The target was the flagellar protein FliJ from a Gammaproteobacteria bacterium.

Target sequence: MKNSTAWEILAERETAALGKLSQRKRSLSLEKARLEKRIKDIDKYILEYTSGIKEETEFEKSMQKINTNMKMVTQLATGRKELEKIHSECQLALEVVTSGIMRHQEELLKYNKVRENKRFQMELKEKTIENKELDSLALSGFISSQR

Starting binder: MSKELKRLRRIVELFKELLEILQEIYEISIKRGNKKRAKRSLKYIDFVADQLSDAMRQVKEEEEEEEEEEEEEE

Predicted complex (target, then binder):
Amino acid sequence: MKNSTAWEILAERETAALGKLSQRKRSLSLEKARLEKRIKDIDKYILEYTSGIKEETEFEKSMQKINTNMKMVTQLATGRKELEKIHSECQLALEVVTSGIMRHQEELLKYNKVRENKRFQMELKEKTIENKELDSLALSGFISSQR
Amino acid sequence: MSKELKRLRRIVELFKELLEILQEIYEISIKRGNKKRAKRSLKYIDFVADQLSDAMRQVKEEEEEEEEEEEEEE
Repeated sequence: MKNSTAWEILAERETAALGKLSQRKRSLSLEKARLEKRIKDIDKYILEYTSGIKEETEFEKSMQKINTNMKMVTQLATGRKELEKIHSECQLALEVVTSGIMRHQEELLKYNKVRENKRFQMELKEKTIENKELDSLALSGFISSQR
Repeated sequence: MSKELKRLRRIVELFKELLEILQEIYEISIKRGNKKRAKRSLKYIDFVADQLSDAMRQVKEEEEEEEEEEEEEE
């Protein structure tokens, strides 16, 4: 009983750790997806903006408008670069969390197998005692029924 | 409803979207303790805000030019 409680405590610790890591993995996955969407948005905006620069250069003569377009491309590219860095950091964090989840799952499996084996041995002992009692009763009944 | 006015209005929309993204980068940088990225993001936010103001001024100027052209045609 007390030994089973020790393995139950260890299994509960692993389960709690898995819960925390699963929450963190879900949060990081949502953040990663959000970052990927923002990177795609910026790529779309860069394409739209550069298409506008080509068209404006053909039809517009104002140097001020040309300078504004070039500043926009530079800022979009800068934002994209920063998002890529944050995305890479998020991906690395996901890899660490996933490795941690795998380690805790392995430990939990180990502890649960020990608990299962101990429960099975207790059941075998109970069944062995029960079978010995049934054998004694059968013998007693046979002896009593001697014709 | 000139081609140039539509393009200028779209440029304003793009600056607004970029500003949102930079603000998000700033917030993430603060949450993660990356002071360098946070300072850089604030600098970019300030610059983009200035560019947004300039683009909005150009939209207003283009709207006034189109109003003048419509009045001259009639």

Every structure and binding outcome here was computed, and none was measured.

Candidate 1 made the change F15Y on the binder's first helix, where Phe15 rested against the target's Met72. The predicted strength of binding grew, and this design became the reference, the one to build on and compare against. Tyr15 still lay against Met72, and the binder's Ile11 now reached that methionine too. A few contacts elsewhere dropped away, so the reason for the gain was unclear.

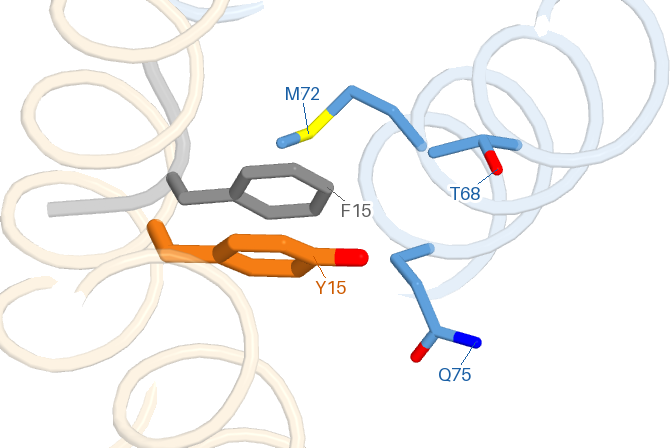
F15Y beside the target's Thr68, Met72 and Gln75, with the old side chain in gray, the new one in orange and target residues in blue. Each close-up shows one of several predicted models, with close polar atoms joined by dashes; the description keeps to bonds found in a majority of the models.

Candidate 2 tried K3D near the binder's N-terminus, where Lys3 only grazed the target's Phe59. With K3D, the binder was expected to bind much as before, and the reference stayed. Asp3 found no lasting partner, which suggested that this position contributed little with either charge.

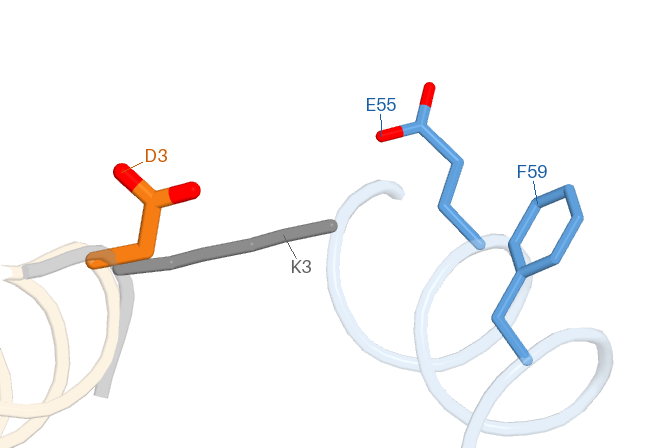
K3D with the target's Glu55 and Phe59.

Candidate 3 carried L14W. The binder's Leu14 sat among the target's Tyr45, Tyr49 and Met72. The variant was predicted to bind far less tightly than the reference, and it could not be placed reliably on the target. Tryptophan was probably too bulky for the space between those side chains.

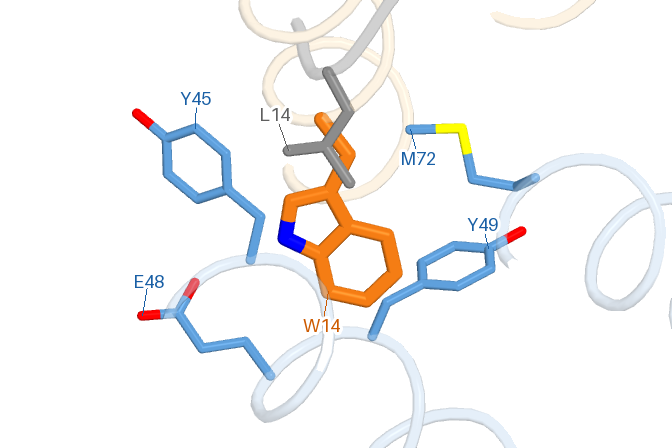
L14W among the target's Tyr45, Glu48, Tyr49 and Met72.

Candidate 4 combined R7Y and R40M. Arg7 lay along the target's Lys65 and hydrogen-bonded to Asn69, while Arg40, on the binder's second helix, formed a salt bridge with the target's Glu82, close to the like-charged Lys85. Predicted affinity fell sharply, and no dependable binding arrangement emerged. Losing the bridge to Glu82 was a plausible cause, though the two changes could not be separated.

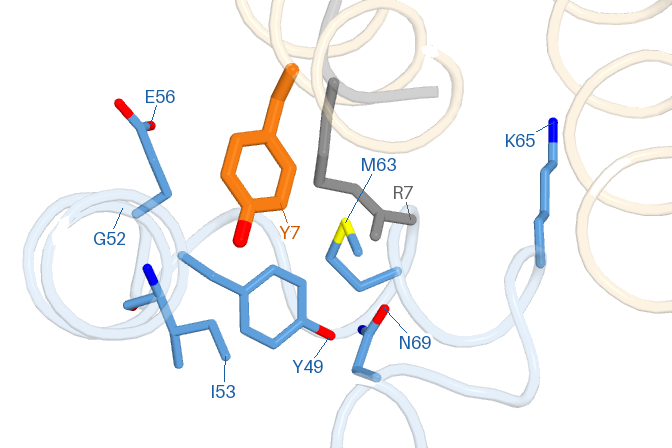
R7Y and its surroundings on the target, including Tyr49, Lys65 and Asn69.

Candidate 5 paired I21Q with R37Q. The binder's Ile21 nestled against the target's Arg38, Ile42 and Leu83, and its Arg37 touched Ile86 while bridging to Glu89. The pair made the binder a far weaker one in the prediction, with no trustworthy fit. One change put a polar group in a greasy patch and the other removed a charge pair, so either could have hurt.

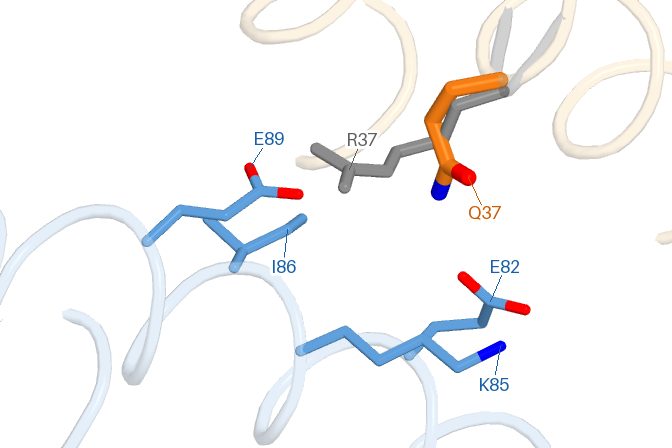
R37Q near the target's Glu82, Lys85, Ile86 and Glu89, with the variant overlaid on the earlier design's pose.

Candidate 6 introduced R10M, replacing a binder arginine that formed a salt bridge with the target's Glu48. The computed strength of binding shrank. Met10 leaned on the target's Tyr49 instead, and the binder's Gln51 gained a hydrogen bond to Lys71, but its Glu20 lost a bridge to Arg38. The new contacts apparently did not repay the lost charge pairs.

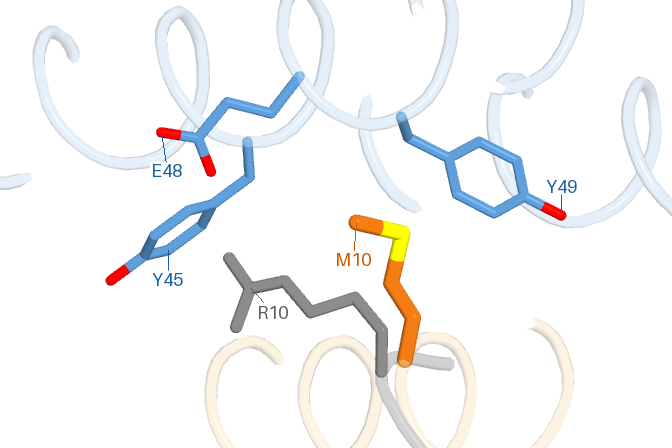
R10M next to the target's Tyr45, Glu48 and Tyr49.

Candidate 7 tested Y15R, where the binder's tyrosine lay against the target's Met72. With Y15R, the binder was expected to bind less avidly. Arg15 kept that contact and hydrogen-bonded to the target's Gln75, as did the binder's Gln51. The contacts alone did not explain the decline, but an aromatic ring may suit a methionine better than a flexible, charged chain does.

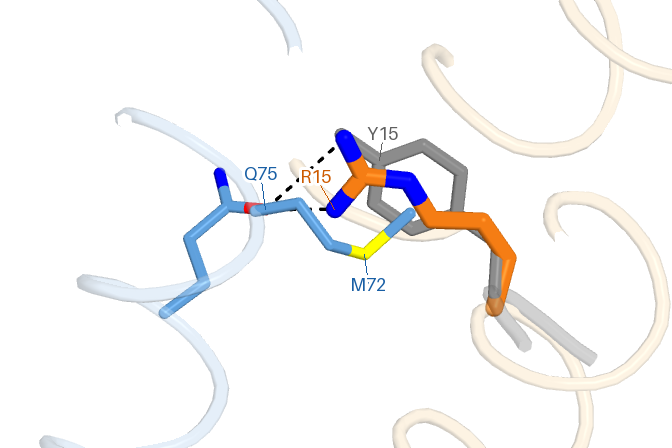
Y15R facing the target's Met72 and Gln75.

Candidate 8 brought together R32S and S41A. The binder's Arg32 bridged the target's Glu31 and Glu89, while its Ser41 had no steady partner. The variant was predicted to bind less tightly than the reference. Neither new residue engaged the target, and the binder's Ile11 slipped off Met72. The likeliest cost was giving up Arg32's bridges with nothing in their place, although S41A was not tested alone.

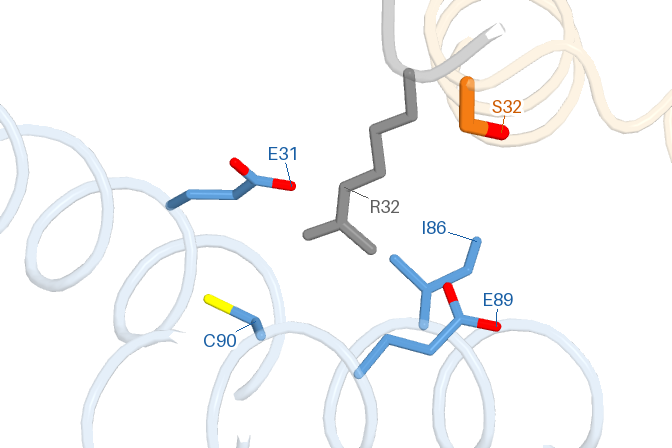
R32S with the target's Glu31, Ile86, Glu89 and Cys90.

Candidate 9 made the changes R7I and E17I. The binder's Arg7 met the target's Lys65 and Asn69, and its Glu17 rested on Tyr45. Modelled affinity was greatly diminished, leaving no credible pose to inspect. Two charged helix residues had become oily at once, perhaps a poor match for their partly polar surroundings, but neither could be singled out.

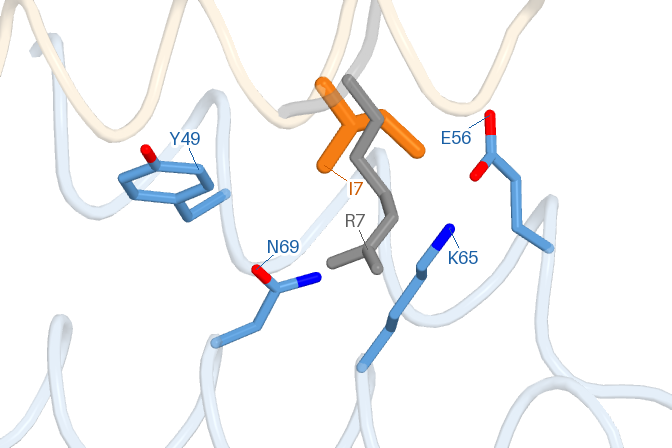
R7I near the target's Tyr49, Glu56, Lys65 and Asn69.

Candidate 10 returned to the binder's Tyr15, against the target's Met72, with Y15E. This rendered the binder far less potent at binding in the prediction, and its position on the target became uncertain. Glutamate offers a methionine little nonpolar surface and is costly to bury. Together with the arginine result, this suggested that the site preferred an uncharged ring.

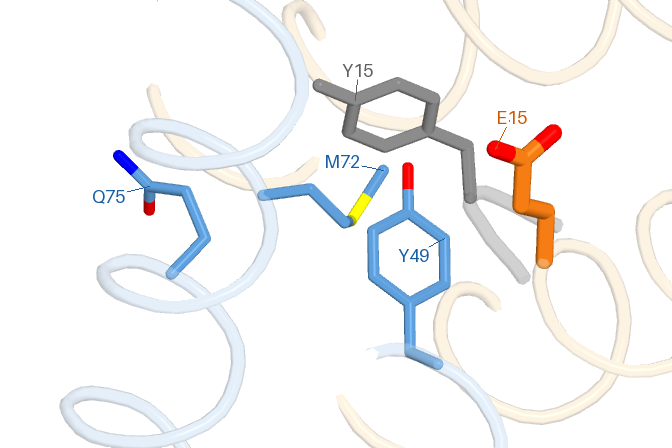
Y15E alongside the target's Tyr49, Met72 and Gln75.

Candidate 11 tried I21V with R37K. The binder's Ile21 contacted the target's Arg38, Ile42 and Leu83, and its Arg37 contacted Ile86 and Glu89. The predicted strength of binding shrank dramatically, and no convincing complex formed. Both swaps were conservative, but both shortened a side chain, so reach may have mattered at one site or both.

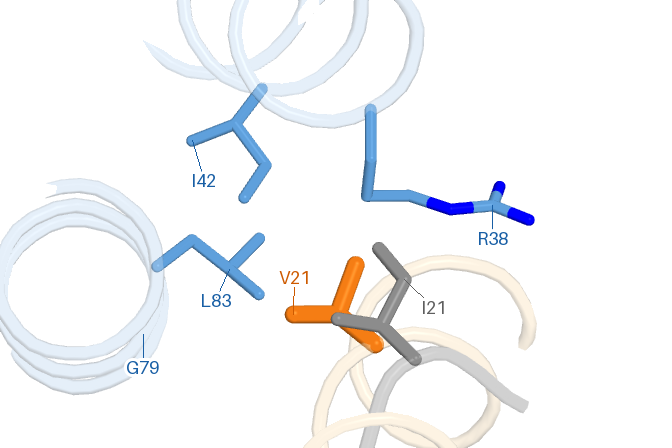
I21V amid the target's Arg38, Ile42, Gly79 and Leu83.

Candidate 12 combined R7Y with I11N. The binder's Arg7 touched the target's Lys65 and hydrogen-bonded to Asn69, while its Ile11 lay against Tyr49 and Met72. With these changes, the binder was expected to bind far more avidly, and it became the reference. Tyr7 rested on Lys65 and Asn69 and kept the hydrogen bond, without putting a positive charge beside the lysine. Asn11 stayed against Tyr49 and added a hydrogen bond to it. Since R7Y had also appeared in the much weaker candidate 4, its partner change evidently mattered.

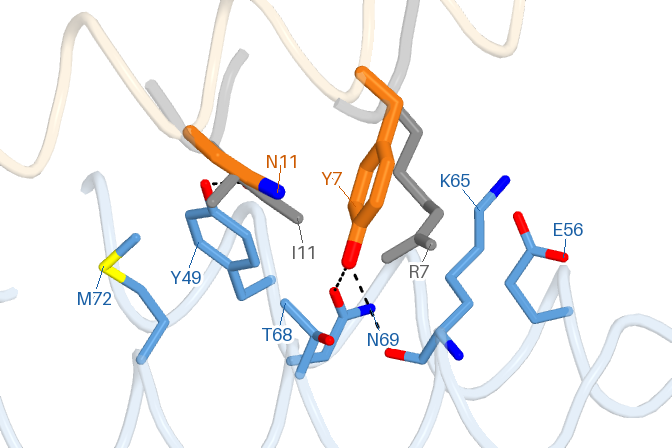
R7Y and I11N with target residues including Tyr49, Lys65, Asn69 and Met72.

Candidate 13 carried E4L and N11I. The binder's Glu4 formed a salt bridge with the target's Lys65, and its Asn11 hydrogen-bonded to Tyr49. The variant was predicted to bind less tightly than the reference. Leu4 and Ile11 touched those same partners but could make neither polar bond, and the binder's Glu17 lost a bridge to Arg38. This fitted a useful role for Asn11, though E4L may have shared the blame.

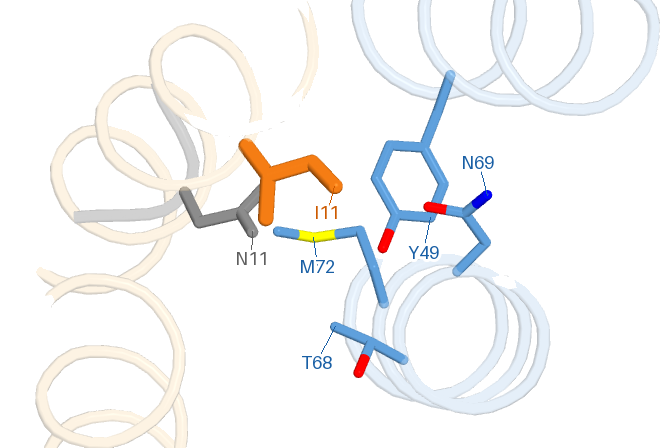
N11I beside the target's Tyr49, Thr68, Asn69 and Met72.

Candidate 14 paired L14V with Q51S. The binder's Leu14 sat among the target's Tyr45, Tyr49 and Met72, while Gln51, on its second helix, only brushed Lys71. Computed affinity improved, and this design took over as the reference. Val14 kept the leucine's partners with less bulk, and Ser51 hydrogen-bonded to the target's Lys71 and Gln75. An easier fit, the new bonds or both could have accounted for the gain.

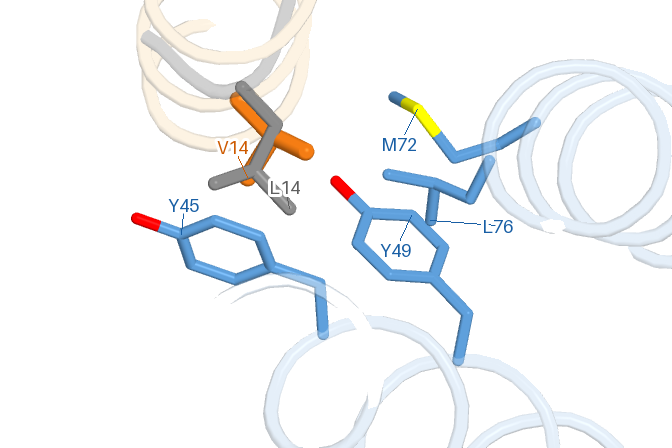
L14V among the target's Tyr45, Tyr49, Met72 and Leu76.

Candidate 15 introduced R32F and R37N. The binder's Arg32 bridged to the target's Glu31, and its Arg37 bridged to Glu82 and Glu89 while touching Ile86. The pair left predicted binding about level and was not kept. Phe32 spread across the target's Leu28, Ile86, Glu89, Cys90 and Ala93, and Asn37 hydrogen-bonded to Glu89. These contacts seemed to offset the lost salt bridges, so neither arginine looked indispensable.

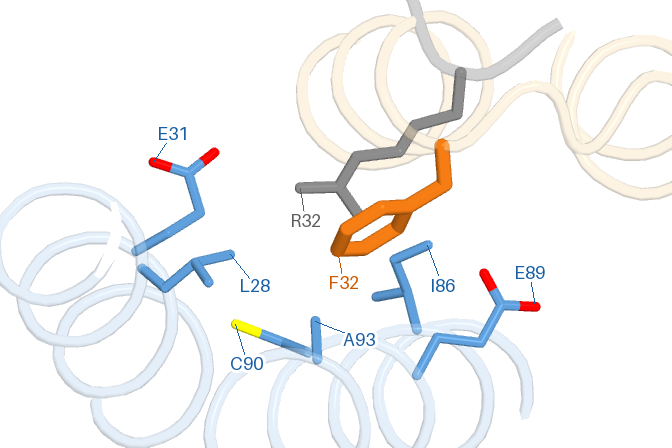
R32F with the target's Leu28, Glu31, Ile86, Glu89, Cys90 and Ala93.

Candidate 16 tested Y7A and F47Y. The binder's Tyr7 lay along the target's Lys65 and hydrogen-bonded to Asn69, while its Phe47 skimmed Gln75. The modelled strength of binding persisted, and the reference was unchanged. Ala7 made no steady contact, and Tyr47 remained marginal. The ring at position 7 therefore seemed dispensable here, hinting that Asn11 mattered more in candidate 12.

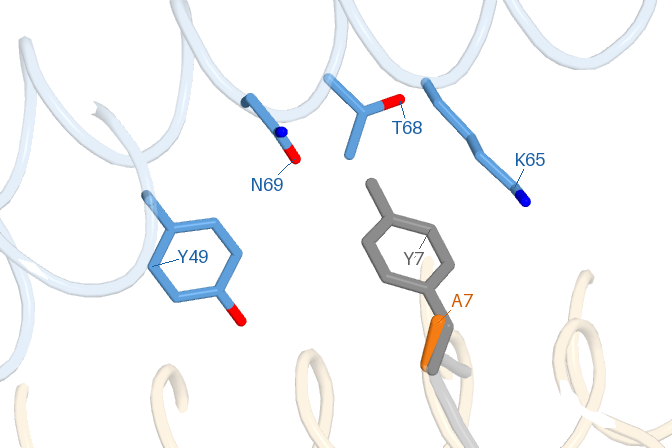
Y7A near the target's Tyr49, Lys65, Thr68 and Asn69.

Candidate 17 combined I21Q and S51E. The binder's Ile21 fitted against the target's Arg38, Ile42 and Leu83, and its Ser51 hydrogen-bonded to Lys71 and Gln75. With these changes, the binder was expected to bind less avidly. Gln21 no longer reached Leu83, and Glu51 traded the serine's bonds for a salt bridge with Lys71. The binder's Glu17 and Glu20 also lost their bridges to Arg38. Every candidate replacing Ile21 had fared worse, pointing to a preference for isoleucine, though each carried a second change.

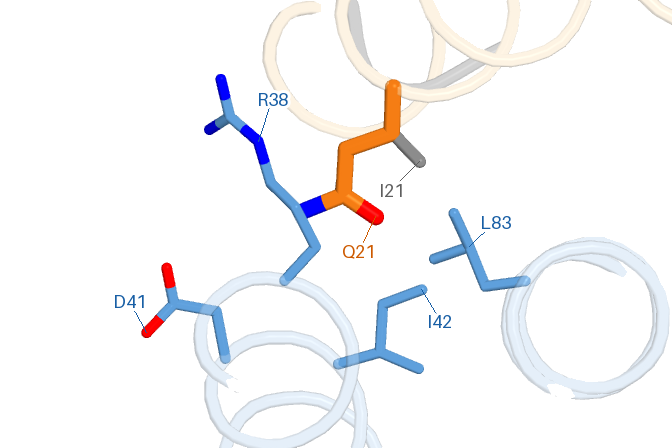
I21Q with the target's Arg38, Asp41, Ile42 and Leu83.

Candidate 18 made the changes Y7R and L22S. The binder's Tyr7 contacted the target's Lys65 and Asn69, and its Leu22 just grazed Gly79. The variant was predicted to bind about as well as the reference, which stayed in place. Arg7 lay against Lys65 despite their like charges, and Ser22 had no steady partner. The binder's Tyr44 gained hydrogen bonds to the target's backbone, while its Tyr15 lost one to Gln75. Position 7 again looked tolerant in this background.

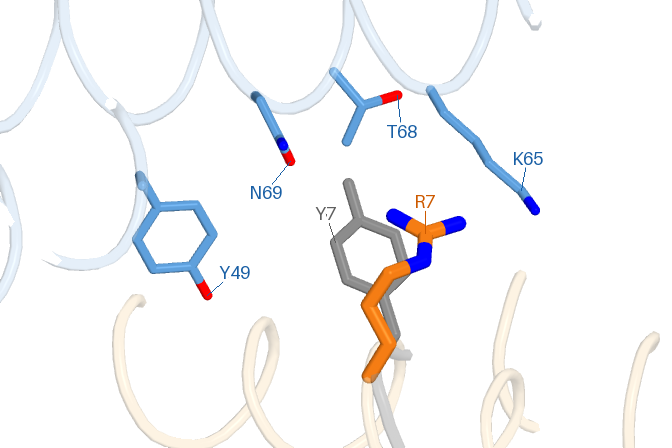
Y7R beside the target's Tyr49, Lys65, Thr68 and Asn69.

The best design overall was candidate 14, carrying R7Y, I11N, L14V, F15Y and Q51S. It had a confidently modelled interface and was predicted to bind far better than the starting design.

Final binder: MSKELKYLRRNVEVYKELLEILQEIYEISIKRGNKKRAKRSLKYIDFVADSLSDAMRQVKEEEEEEEEEEEEEE

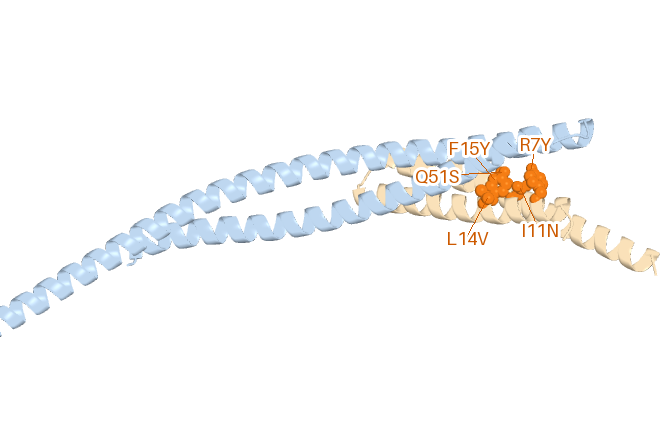
The whole final complex, with the target in pale blue, the binder in pale orange and side chains that differ from the start as orange spheres.

For this target, the predictions favored a helix with a closely fitted, mostly nonpolar face. Around the target's Tyr45, Tyr49 and Met72, that meant a modest aliphatic side chain at binder position 14, tyrosine at 15 and, probably, a hydrogen-bonding asparagine at 11. Farther along, the binder's Ile21 suited the target's Ile42 and Leu83, flanked by the untested Leu18, Ile25 and Ile28.

Around that core, the favored designs matched charges: the binder's Arg10 with the target's Glu48, its Glu17, Glu20 and Glu24 with Arg38, and its Arg32, Arg37 and Arg40 with Glu31, Glu82 and Glu89. Phenylalanine at 32 with asparagine at 37 was a comparable alternative. Serine at 51 offered hydrogen bonds to the target's Lys71 and Gln75, while positions 3 and, in the later designs, 7 were forgiving. The predictions argued against great bulk at 14, charge at 15, shorter or polar replacements at 21, and giving up interface salt bridges without substantial contacts in return.